The target is an HxlR family transcriptional regulator from Actinomycetes.

Target sequence: MATGLTGYDLLAEACPTRQVVYRLGDKWTLLVLYALSQRPHRFRELQRAVEGISQRMLTQTLRGLERDGLVDRAVAPTTPPQVTYSLTALGISLSDVVVRVRVWAYENIERIEIARHSYDAAADSDMQ

Starting binder: PTEEEVEADPELALKYIYRYLYGGDGDDEEEVREVESYSAEQVAAFLRYPDFREFLREQLAAQ

A model of the two together, with the target as the first chain:
């Protein structure tokens, strides 16, 4: 493990950077960031784009992202009023990481599924 | 409720407008204050807006 002279250590329990990593470990957070990396969205547009997310979960996710400074919310004075969510500059920088996670997942999912099937087959034999 | 009941009841209409914009059930005071400040004309604009009408139908069907 590199010893660098940073003030952070992700493996230390008290390290504050864990809070960011834990938030990003939530599947809804990653999917919402990915959708917003493509364009700004209204709430219903996001809910339709991120299949399976509930209204409550999307609200919680957006509020967390807003609290972390990754997402902005803008109210447009249209008729009717519109609320639009978009990435901040910080959010855009993080979305580059999310895009790389997506690419890796697309490239490796078949290999992972093969490994998973092998594991499940061995576990079934052990269980009797 | 029915779509007709929502159209006839401003407080009920504002509940669904809030949900349409923010997805919640009125748990953020600033958002509630903003939505509750909407004029009758703004509420009517939501009630005529096709995307809101579709949302409302979905909400009422889900009960």
């Amino acid at each position: 493990m590199a010893t660098g002279l940073t003030g952070y250590d992700l493996l230390a329990e008290a390290c504050p950077t864990r809070q960011v990593v834990y938030r990003l470990g939530d599947k809804w957070t990653l999917l919402v960031l990915y959708a917003l990396s493509q364009r700004p969205h209204r709430f219903r547009e996001l809910q339709r784009a991120v299949e399976g997310i509930s209204q409550r979960m999307l609200t919680q996710t957006l509020r967390g992202l807003e609290r972390d400074g990754l997402v902005d919310r803008a109210v447009a004075p249209t008729t009717p009023p519109q609320v639009t969510y978009s990435l901040t500059a910080l959010g855009i920088s993080l979305s580059d990481v999310v895009v790389r996670v997506r690419v890796w997942a697309y490239e490796n999912i078949e290999r992972i599924e093969i490994a998973r099937h092998s594991y499940d087959a061995a576990a079934d034999s052990d269980m009797q | 409720p029915t779509e007709e009941e929502v159209e006839a009841d401003p407080e009920l209409a504002l509940k669904y407008i809030y949900r349409y914009l923010y997805g919640g059930d009125g748990d953020d005071e600033e958002e509630v204050r903003e939505v509750e400040s909407y004029s009758a004309e703004q509420v009517a604009a939501f009630l005529r807006y096709p995307d809101f009408r579709e949302f409302l139908r979905e909400q009422l069907a889900a009960q």

All structures here are computed, so every effect on binding is a prediction rather than a measurement.

## Trial 1: Asp27 and Glu54

The binder's Asp27 forms a salt bridge with target Arg63, while its Glu54 grazes target Arg44. What do the swaps Asp27Glu and Glu54Val do?

Result: Predicted affinity decreases, and the starting design remains the baseline. Glu27 keeps the bridge and Val54 stays peripheral, but binder Glu31 now lies near target Glu66, where like charges may repel.

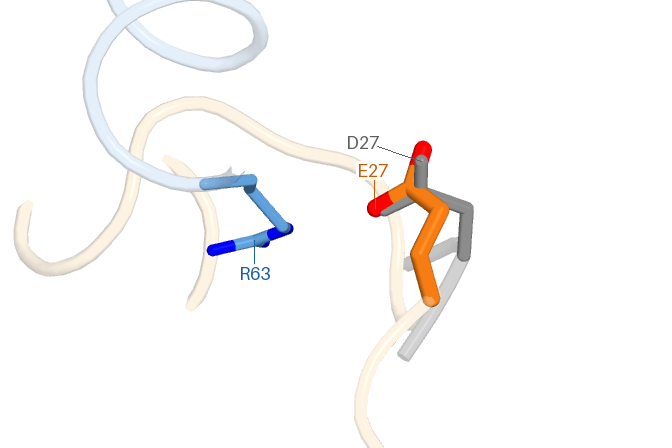
Asp27Glu beside target Arg63, with the old side chain gray, the new one orange and the target blue. Throughout, dashed lines are the polar contacts of just the one model drawn; the description keeps to bonds found in a majority of the models.

## Trial 2: Phe46 and Phe55

Binder Phe46 rests against target Pro80 and Pro81, and binder Phe55 against target Arg44. How do the larger rings of Phe46Tyr and Phe55Trp fare?

Result: The variant scores far below the baseline and cannot be placed reliably on the target. Either ring might crowd its neighbors.

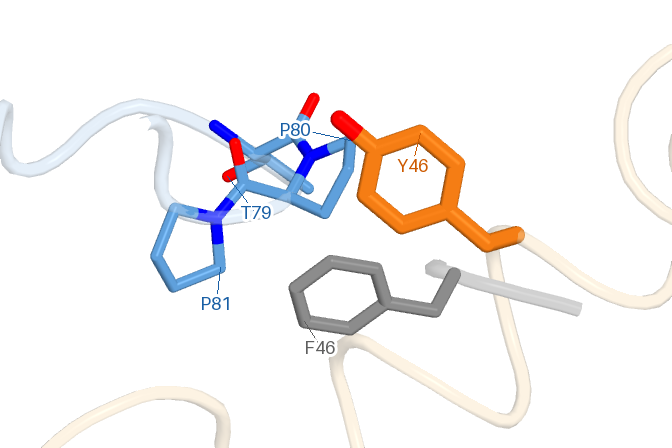
Phe46Tyr overlaid on the earlier pose, near target Thr79, Pro80 and Pro81.

## Trial 3: Ala45 and Asp51

Binder Ala45 touches target Pro80, and binder Asp51 pairs with target Arg44 and Arg48. What follows from Ala45Asn and Asp51Gly?

Result: By the model, this design is much less likely to bind. No dependable arrangement emerges. Losing the acid between two arginines is a plausible cause, though Asn45 could contribute.

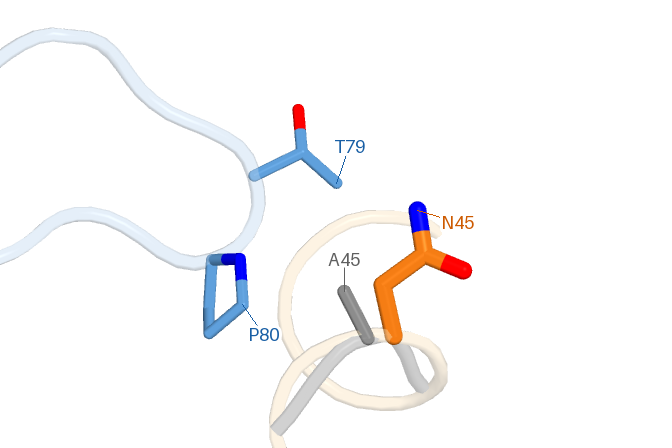
Ala45Asn superimposed on the earlier pose, beside target Thr79 and Pro80.

## Trial 4: Tyr38 and Tyr49

Two binder loop residues, Tyr38 and Tyr49, lie against target Pro81 and Pro80 respectively. What happens with Tyr38His and Tyr49Asn?

Result: The pair is computed to be strongly unfavorable, and the binder's position becomes uncertain. Aromatic rings stack well on proline, so shrinking both side chains at once may leave this target loop too little cover.

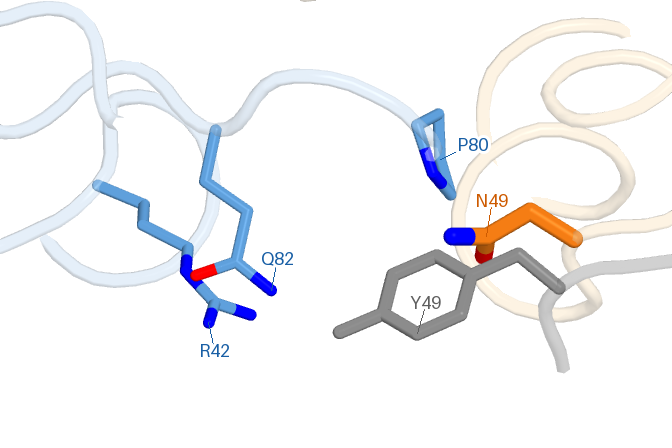
Tyr49Asn with target Arg42, Pro80 and Gln82.

## Trial 5: Leu21 and Phe55

Leu21, in the binder's second helix, contacts target Val83, while Phe55, in its fifth, meets target Arg44. Where do Leu21Gln and Phe55Leu take the design?

Result: Predicted affinity increases, and both swaps enter the baseline. Gln21 still touches Val83 and adds a hydrogen bond to the backbone of target Pro81, which binder Gln42 now also contacts. Leu55 stays against Arg44. Glutamine's amide may help anchor the target loop, although the two swaps are not tested separately.

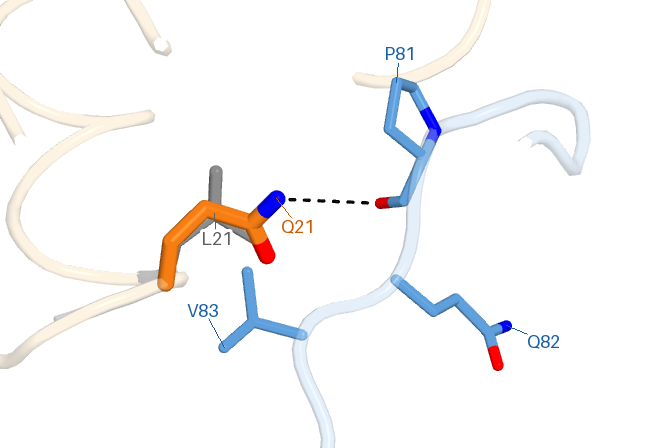
Leu21Gln with target Pro81, Gln82 and Val83.

## Trial 6: Phe46 and Leu55

Binder Phe46 covers target Pro80 and Pro81, and the new Leu55 leans on target Arg44. What should we expect from Phe46Tyr and Leu55Pro?

Result: The swaps are predicted to weaken binding greatly, with no trustworthy placement. Proline may disrupt the fifth helix, but Tyr46, shared with trial 2, is also suspect.

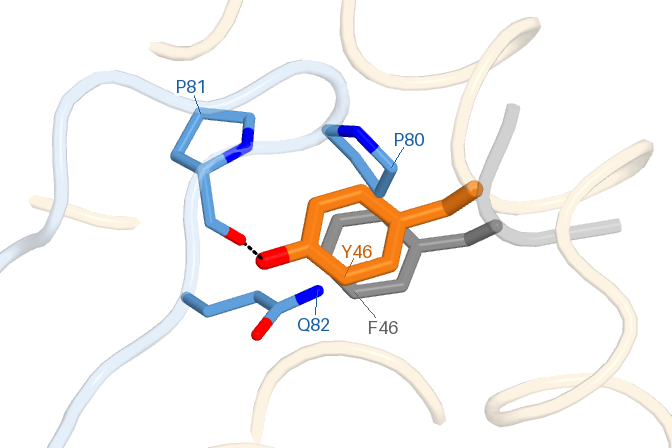
Phe46Tyr next to target Pro80, Pro81 and Gln82.

## Trial 7: Gln21 and Tyr22

Binder Gln21 bonds to the target's Pro81 backbone. Its neighbor Tyr22 lies against target Arg73 and Val83 and makes a backbone hydrogen bond to target Thr59. How do Gln21Glu and Tyr22Gln compare?

Result: Predicted affinity decreases sharply, and the complex is poorly defined. Charged glutamate cannot donate glutamine's hydrogen bond, and position 22 loses its ring; either could matter.

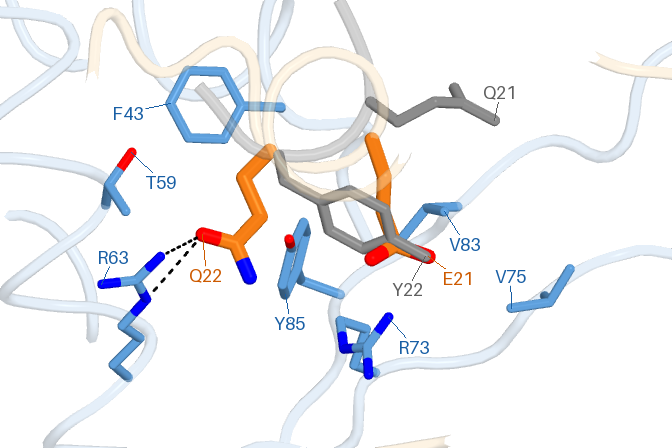
Gln21Glu and Tyr22Gln among target residues including Thr59, Arg73 and Val83.

## Trial 8: Phe46 and Asp51

Binder Asp51 now bridges to target Arg42, Arg44 and Arg48, while binder Phe46 sits on the target's proline pair. What comes of two conservative swaps, Phe46Tyr and Asp51Glu?

Result: The design scores far below the baseline, without a reliable docking. The longer acid may fit the arginines poorly, but Tyr46 again clouds the comparison.

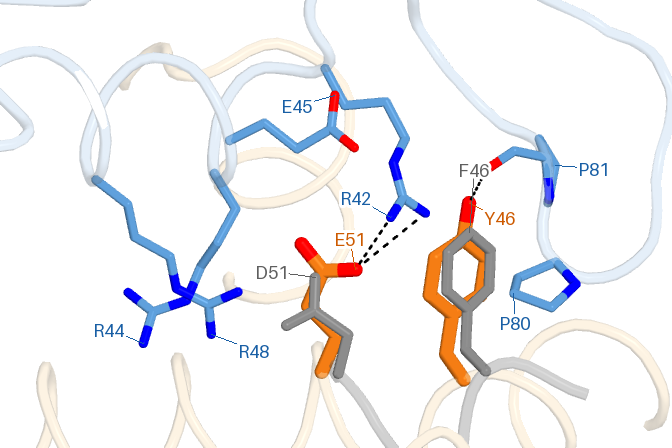
Asp51Glu and Phe46Tyr with target Arg42, Arg44, Arg48, Pro80 and Pro81.

## Trial 9: Gln21 and Glu31

Binder Gln21 engages target Pro81 and Val83, and Glu31, in the binder's third helix, forms salt bridges with target Arg63 and Arg73. What about Gln21Leu with Glu31Trp?

Result: Binding is far less likely, by the model, and the new contacts are uncertain. Leucine gives up the hydrogen bond but is tolerated in the starting design, so tryptophan's bulk may add to the trouble.

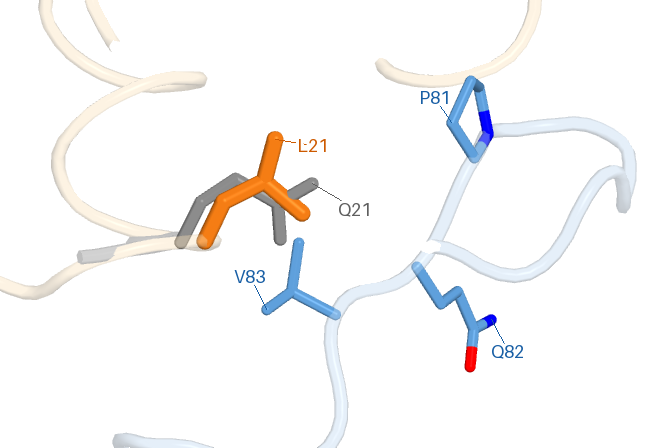
Gln21Leu beside target Pro81, Gln82 and Val83.

## Trial 10: Gln21 and Leu47

Binder Gln21 reaches the backbone of target Pro81, whereas binder Leu47 has no consistent partner on the target. What is the effect of Gln21Glu and Leu47Val?

Result: The combination is computed to be highly unfavorable and yields no clear binding geometry. As in trial 7, an acid may sit badly against a backbone carbonyl. Val47 could also disturb the binder's own fold.

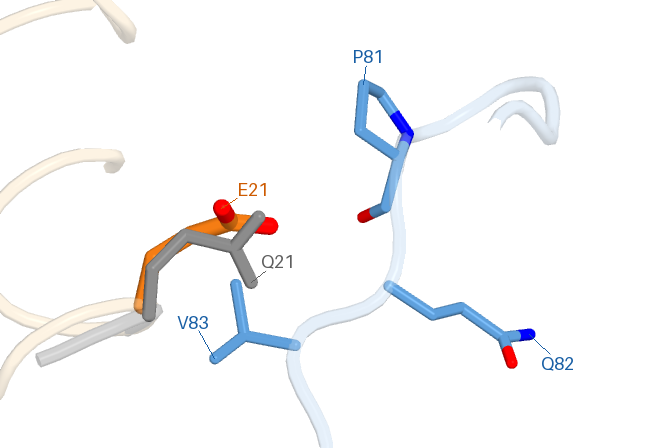
Gln21Glu near target Pro81, Gln82 and Val83.

## Trial 11: Tyr22 and Glu58

Binder Tyr22 contacts target Thr59, Arg73 and Val83, and binder Glu58 pairs with target Arg44. How does the design respond to Tyr22Pro and Glu58Trp?

Result: Predicted affinity decreases steeply, and the model cannot settle on a placement. Proline may distort the second helix, while tryptophan cannot replace a salt bridge.

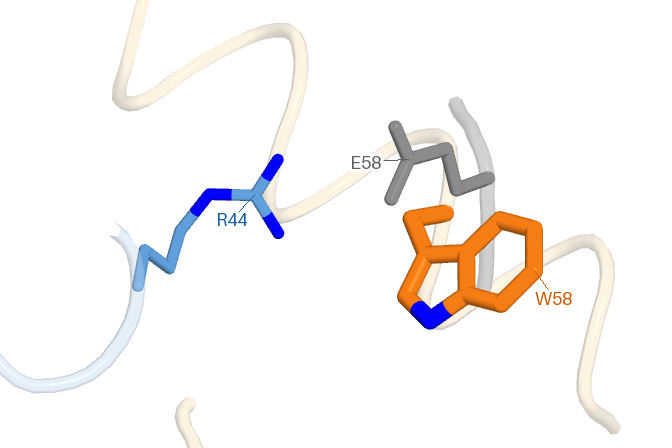
Glu58Trp laid over the earlier pose, beside target Arg44.

## Trial 12: Tyr49 and Leu55

Binder Tyr49 hydrogen-bonds to target Arg42 and touches target Pro80; binder Leu55 contacts target Arg44. Which way do Tyr49Asp and Leu55Phe move the prediction?

Result: They are predicted to strengthen binding, and both are carried forward. Asp49 makes no lasting target contact, while the restored Phe55 lies against Arg44. The ring may suit arginine's flat, charged group better than leucine does, and the added acid may complement this positive surface from a distance.

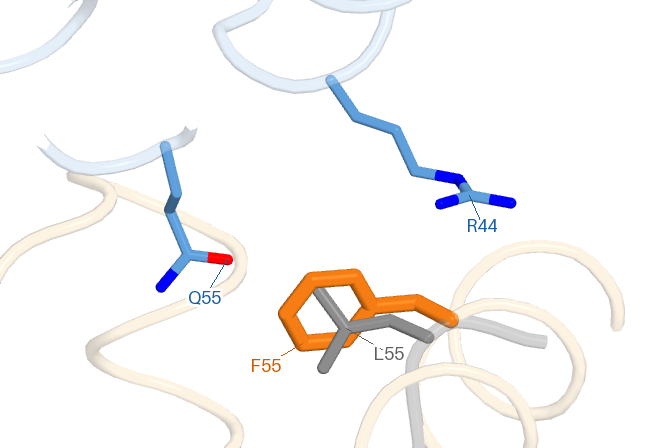
Leu55Phe with target Arg44 and Gln55.

## Trial 13: Arg19 and Glu31

Binder Arg19 only brushes target Phe43 and Gln55, while binder Glu31 holds salt bridges to target Arg63 and Arg73. What do Arg19Ala and Glu31Leu bring?

Result: The variant scores above the baseline and replaces it. Ala19 skims Gln55, and Leu31 rests on Arg73 without the bridges. Binder Tyr22 loses its backbone bond to target Thr59, and binder Glu34 leaves target Val75. These contacts do not explain the gain. Perhaps removing a positive charge helps near so many arginines, or leucine suits Arg73's nonpolar stem.

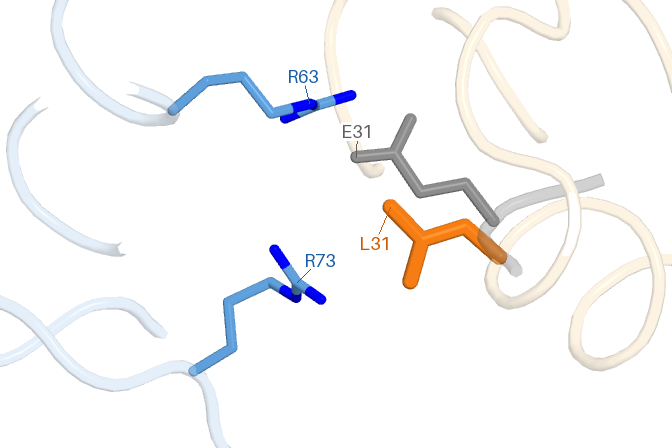
Glu31Leu with target Arg63 and Arg73.

## Trial 14: Asp51 and Gln59

In the binder's fifth helix, Asp51 pairs with target Arg44 and Arg48, and Gln59 hydrogen-bonds to target Gln55. What if we make Asp51Ala and Gln59Phe?

Result: A large decrease in predicted affinity follows. Ala51 loses hold of the target, Phe59 merely grazes Gln55, and binder Glu54 loses a bridge to Arg44. These polar losses probably outweigh the returning bond between binder Tyr22 and target Thr59.

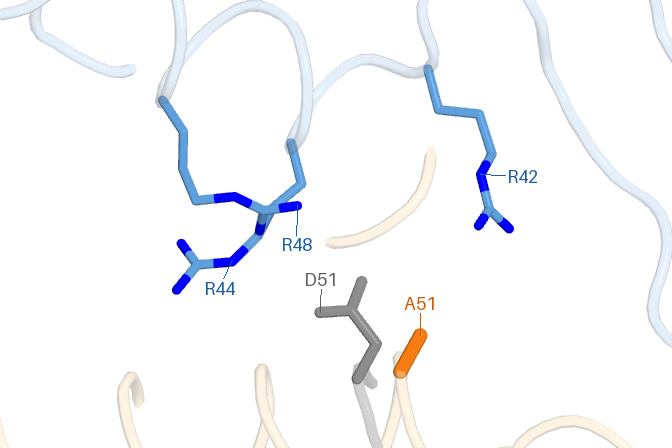
Asp51Ala with target Arg42, Arg44 and Arg48.

## Trial 15: Tyr22 and Asp51

Binder Tyr22 nestles against target Arg73 and Val83, while binder Asp51 bridges target Arg44 and Arg48. How do the small hydroxyl side chains of Tyr22Ser and Asp51Thr perform?

Result: The model finds binding much less likely and offers no convincing arrangement. Removing both the ring and the charge probably loosens two separate anchors.

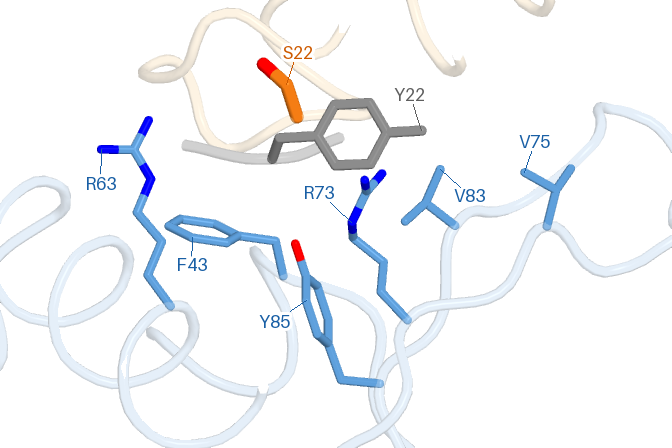
Tyr22Ser amid target residues including Phe43, Arg73 and Val83.

## Trial 16: Tyr22 and Tyr38

Binder Tyr22 meets target Arg73 and Val83, and binder Tyr38 meets target Pro81. What changes with Tyr22Asn and Tyr38Phe?

Result: The pair is computed to be unfavorable. Phe38 keeps the proline contact, Asn22 hydrogen-bonds to target Arg73 and Thr59, and binder Glu34 and Asp49 gain contacts. However, binder Gly23 loses its backbone bonds to target Gln55 and Thr59. The gains apparently cannot repay the loss of these bonds and the Tyr22 ring.

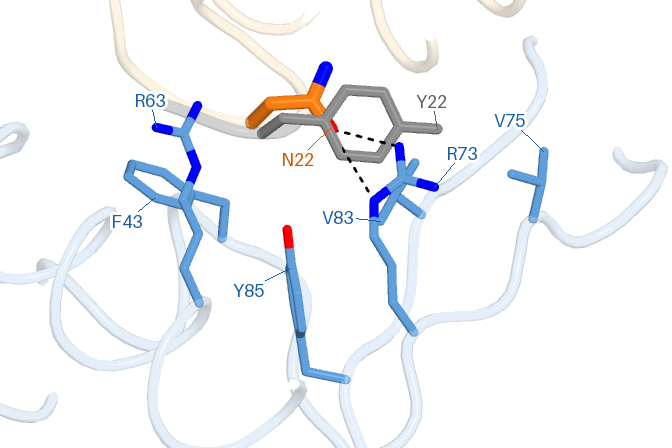
Tyr22Asn near target Arg73, Val75, Val83 and Tyr85.

## Trial 17: Tyr22 and Ala45

Binder Tyr22 lies on target Arg73 and Val83, and binder Ala45 on target Thr79 and Pro80. Where do the more hydrophobic Tyr22Phe and Ala45Leu land?

Result: They score far below the baseline. Both positions keep their partners, and Phe22 adds a backbone bond to target Arg63, so the contacts leave the drop unexplained. The hydroxyl may matter, or leucine may be too large.

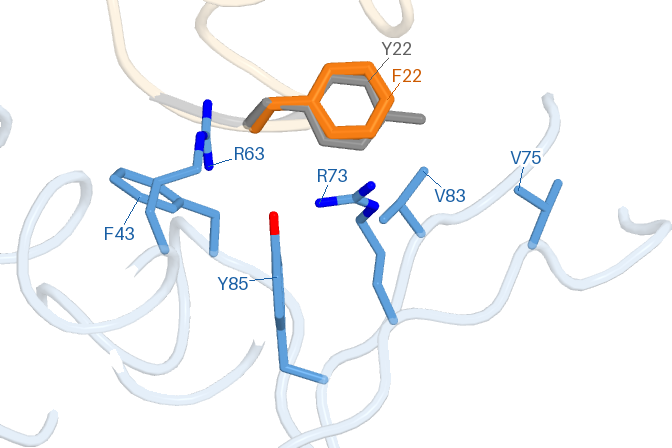
Tyr22Phe with target Arg63, Arg73 and Val83.

## Trial 18: Asp27 and Gln42

Binder Asp27 bridges to target Arg63, and binder Gln42 touches target Pro81. What do Asp27Glu and Gln42Met produce?

Result: The swaps are predicted to weaken binding. Met42 keeps its proline contact and binder Tyr22 regains its bond to target Thr59, but Glu27 scarcely reaches Arg63. The lost bridge may contribute, though Glu27 keeps it in trial 1 and that design also falls short.

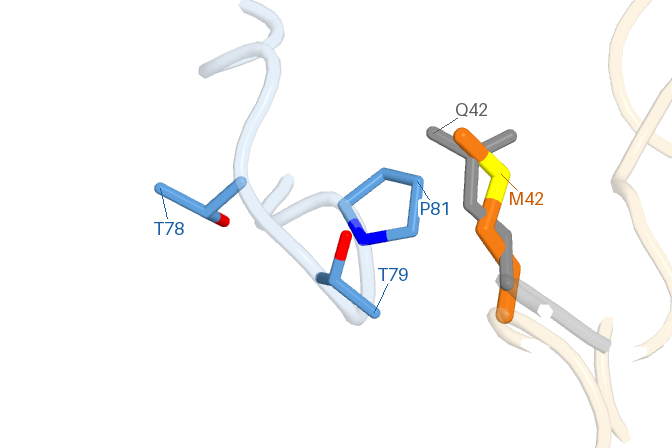
Gln42Met with target Thr78, Thr79 and Pro81.

## Trial 19: Gly24 and Leu31

Gly24, in a binder loop, lightly contacts target Thr59 and Arg63, and binder Leu31 rests on target Arg73. How do Gly24Lys and Leu31Phe turn out?

Result: Predicted affinity decreases greatly despite new contacts. Lys24 reaches target Gln55 and Thr59, Phe31 spans Arg63 and Arg73, and binder Asp25 pairs with target Arg56. Meanwhile, binder Gly23 loses its backbone bonds and binder Asp27 its salt bridge, suggesting that the larger residues force a costly rearrangement of the loop.

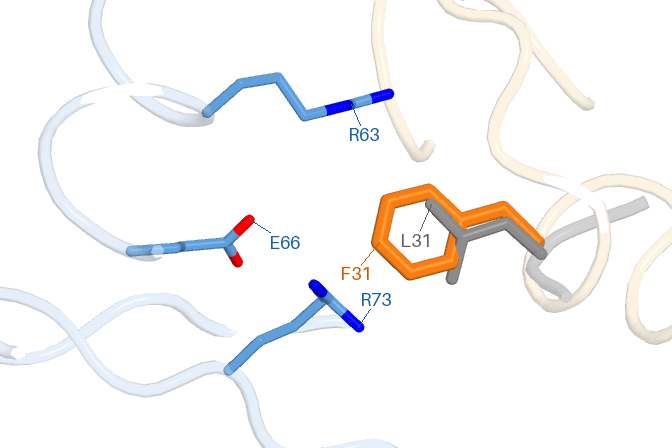
Leu31Phe with target Arg63, Glu66 and Arg73.

## What the target wants

The best design comes from trial 13 and is far more likely to bind than the start, by the model. It carries Arg19Ala, Leu21Gln, Glu31Leu and Tyr49Asp, with Phe55 restored.

Final binder: PTEEEVEADPELALKYIYAYQYGGDGDDEELVREVESYSAEQVAAFLRDPDFREFLREQLAAQ

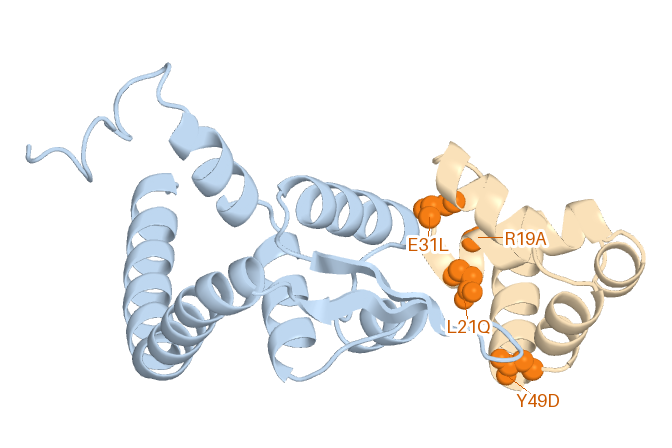
The final complex, with the target pale blue, the binder pale orange and side chains that differ from the start as orange spheres.

Because the swaps come in pairs, preferences at single positions remain inferences. The predictions favor acids at binder positions 51, 54 and 58 around target Arg44, with Asp51 also reaching target Arg48 and the binder's Tyr20 and Phe55 rings alongside. For the target's Pro80 and Pro81 loop, they favor binder Tyr38, Gln42 and Phe46, a small Ala45 and a hydrogen bond donor at position 21.

Around target Arg73, the preferred binder residues are Tyr22 and the moderately sized Leu31. The binder loop between them holds target Gln55 and Thr59 through Gly23, and target Arg63 through Asp27.

The predictions disfavor designs that replace binder Tyr22 or Asp51, or that put glutamate at 21 or 27, tyrosine at 46, a large ring at 31 or proline within the contacting helices.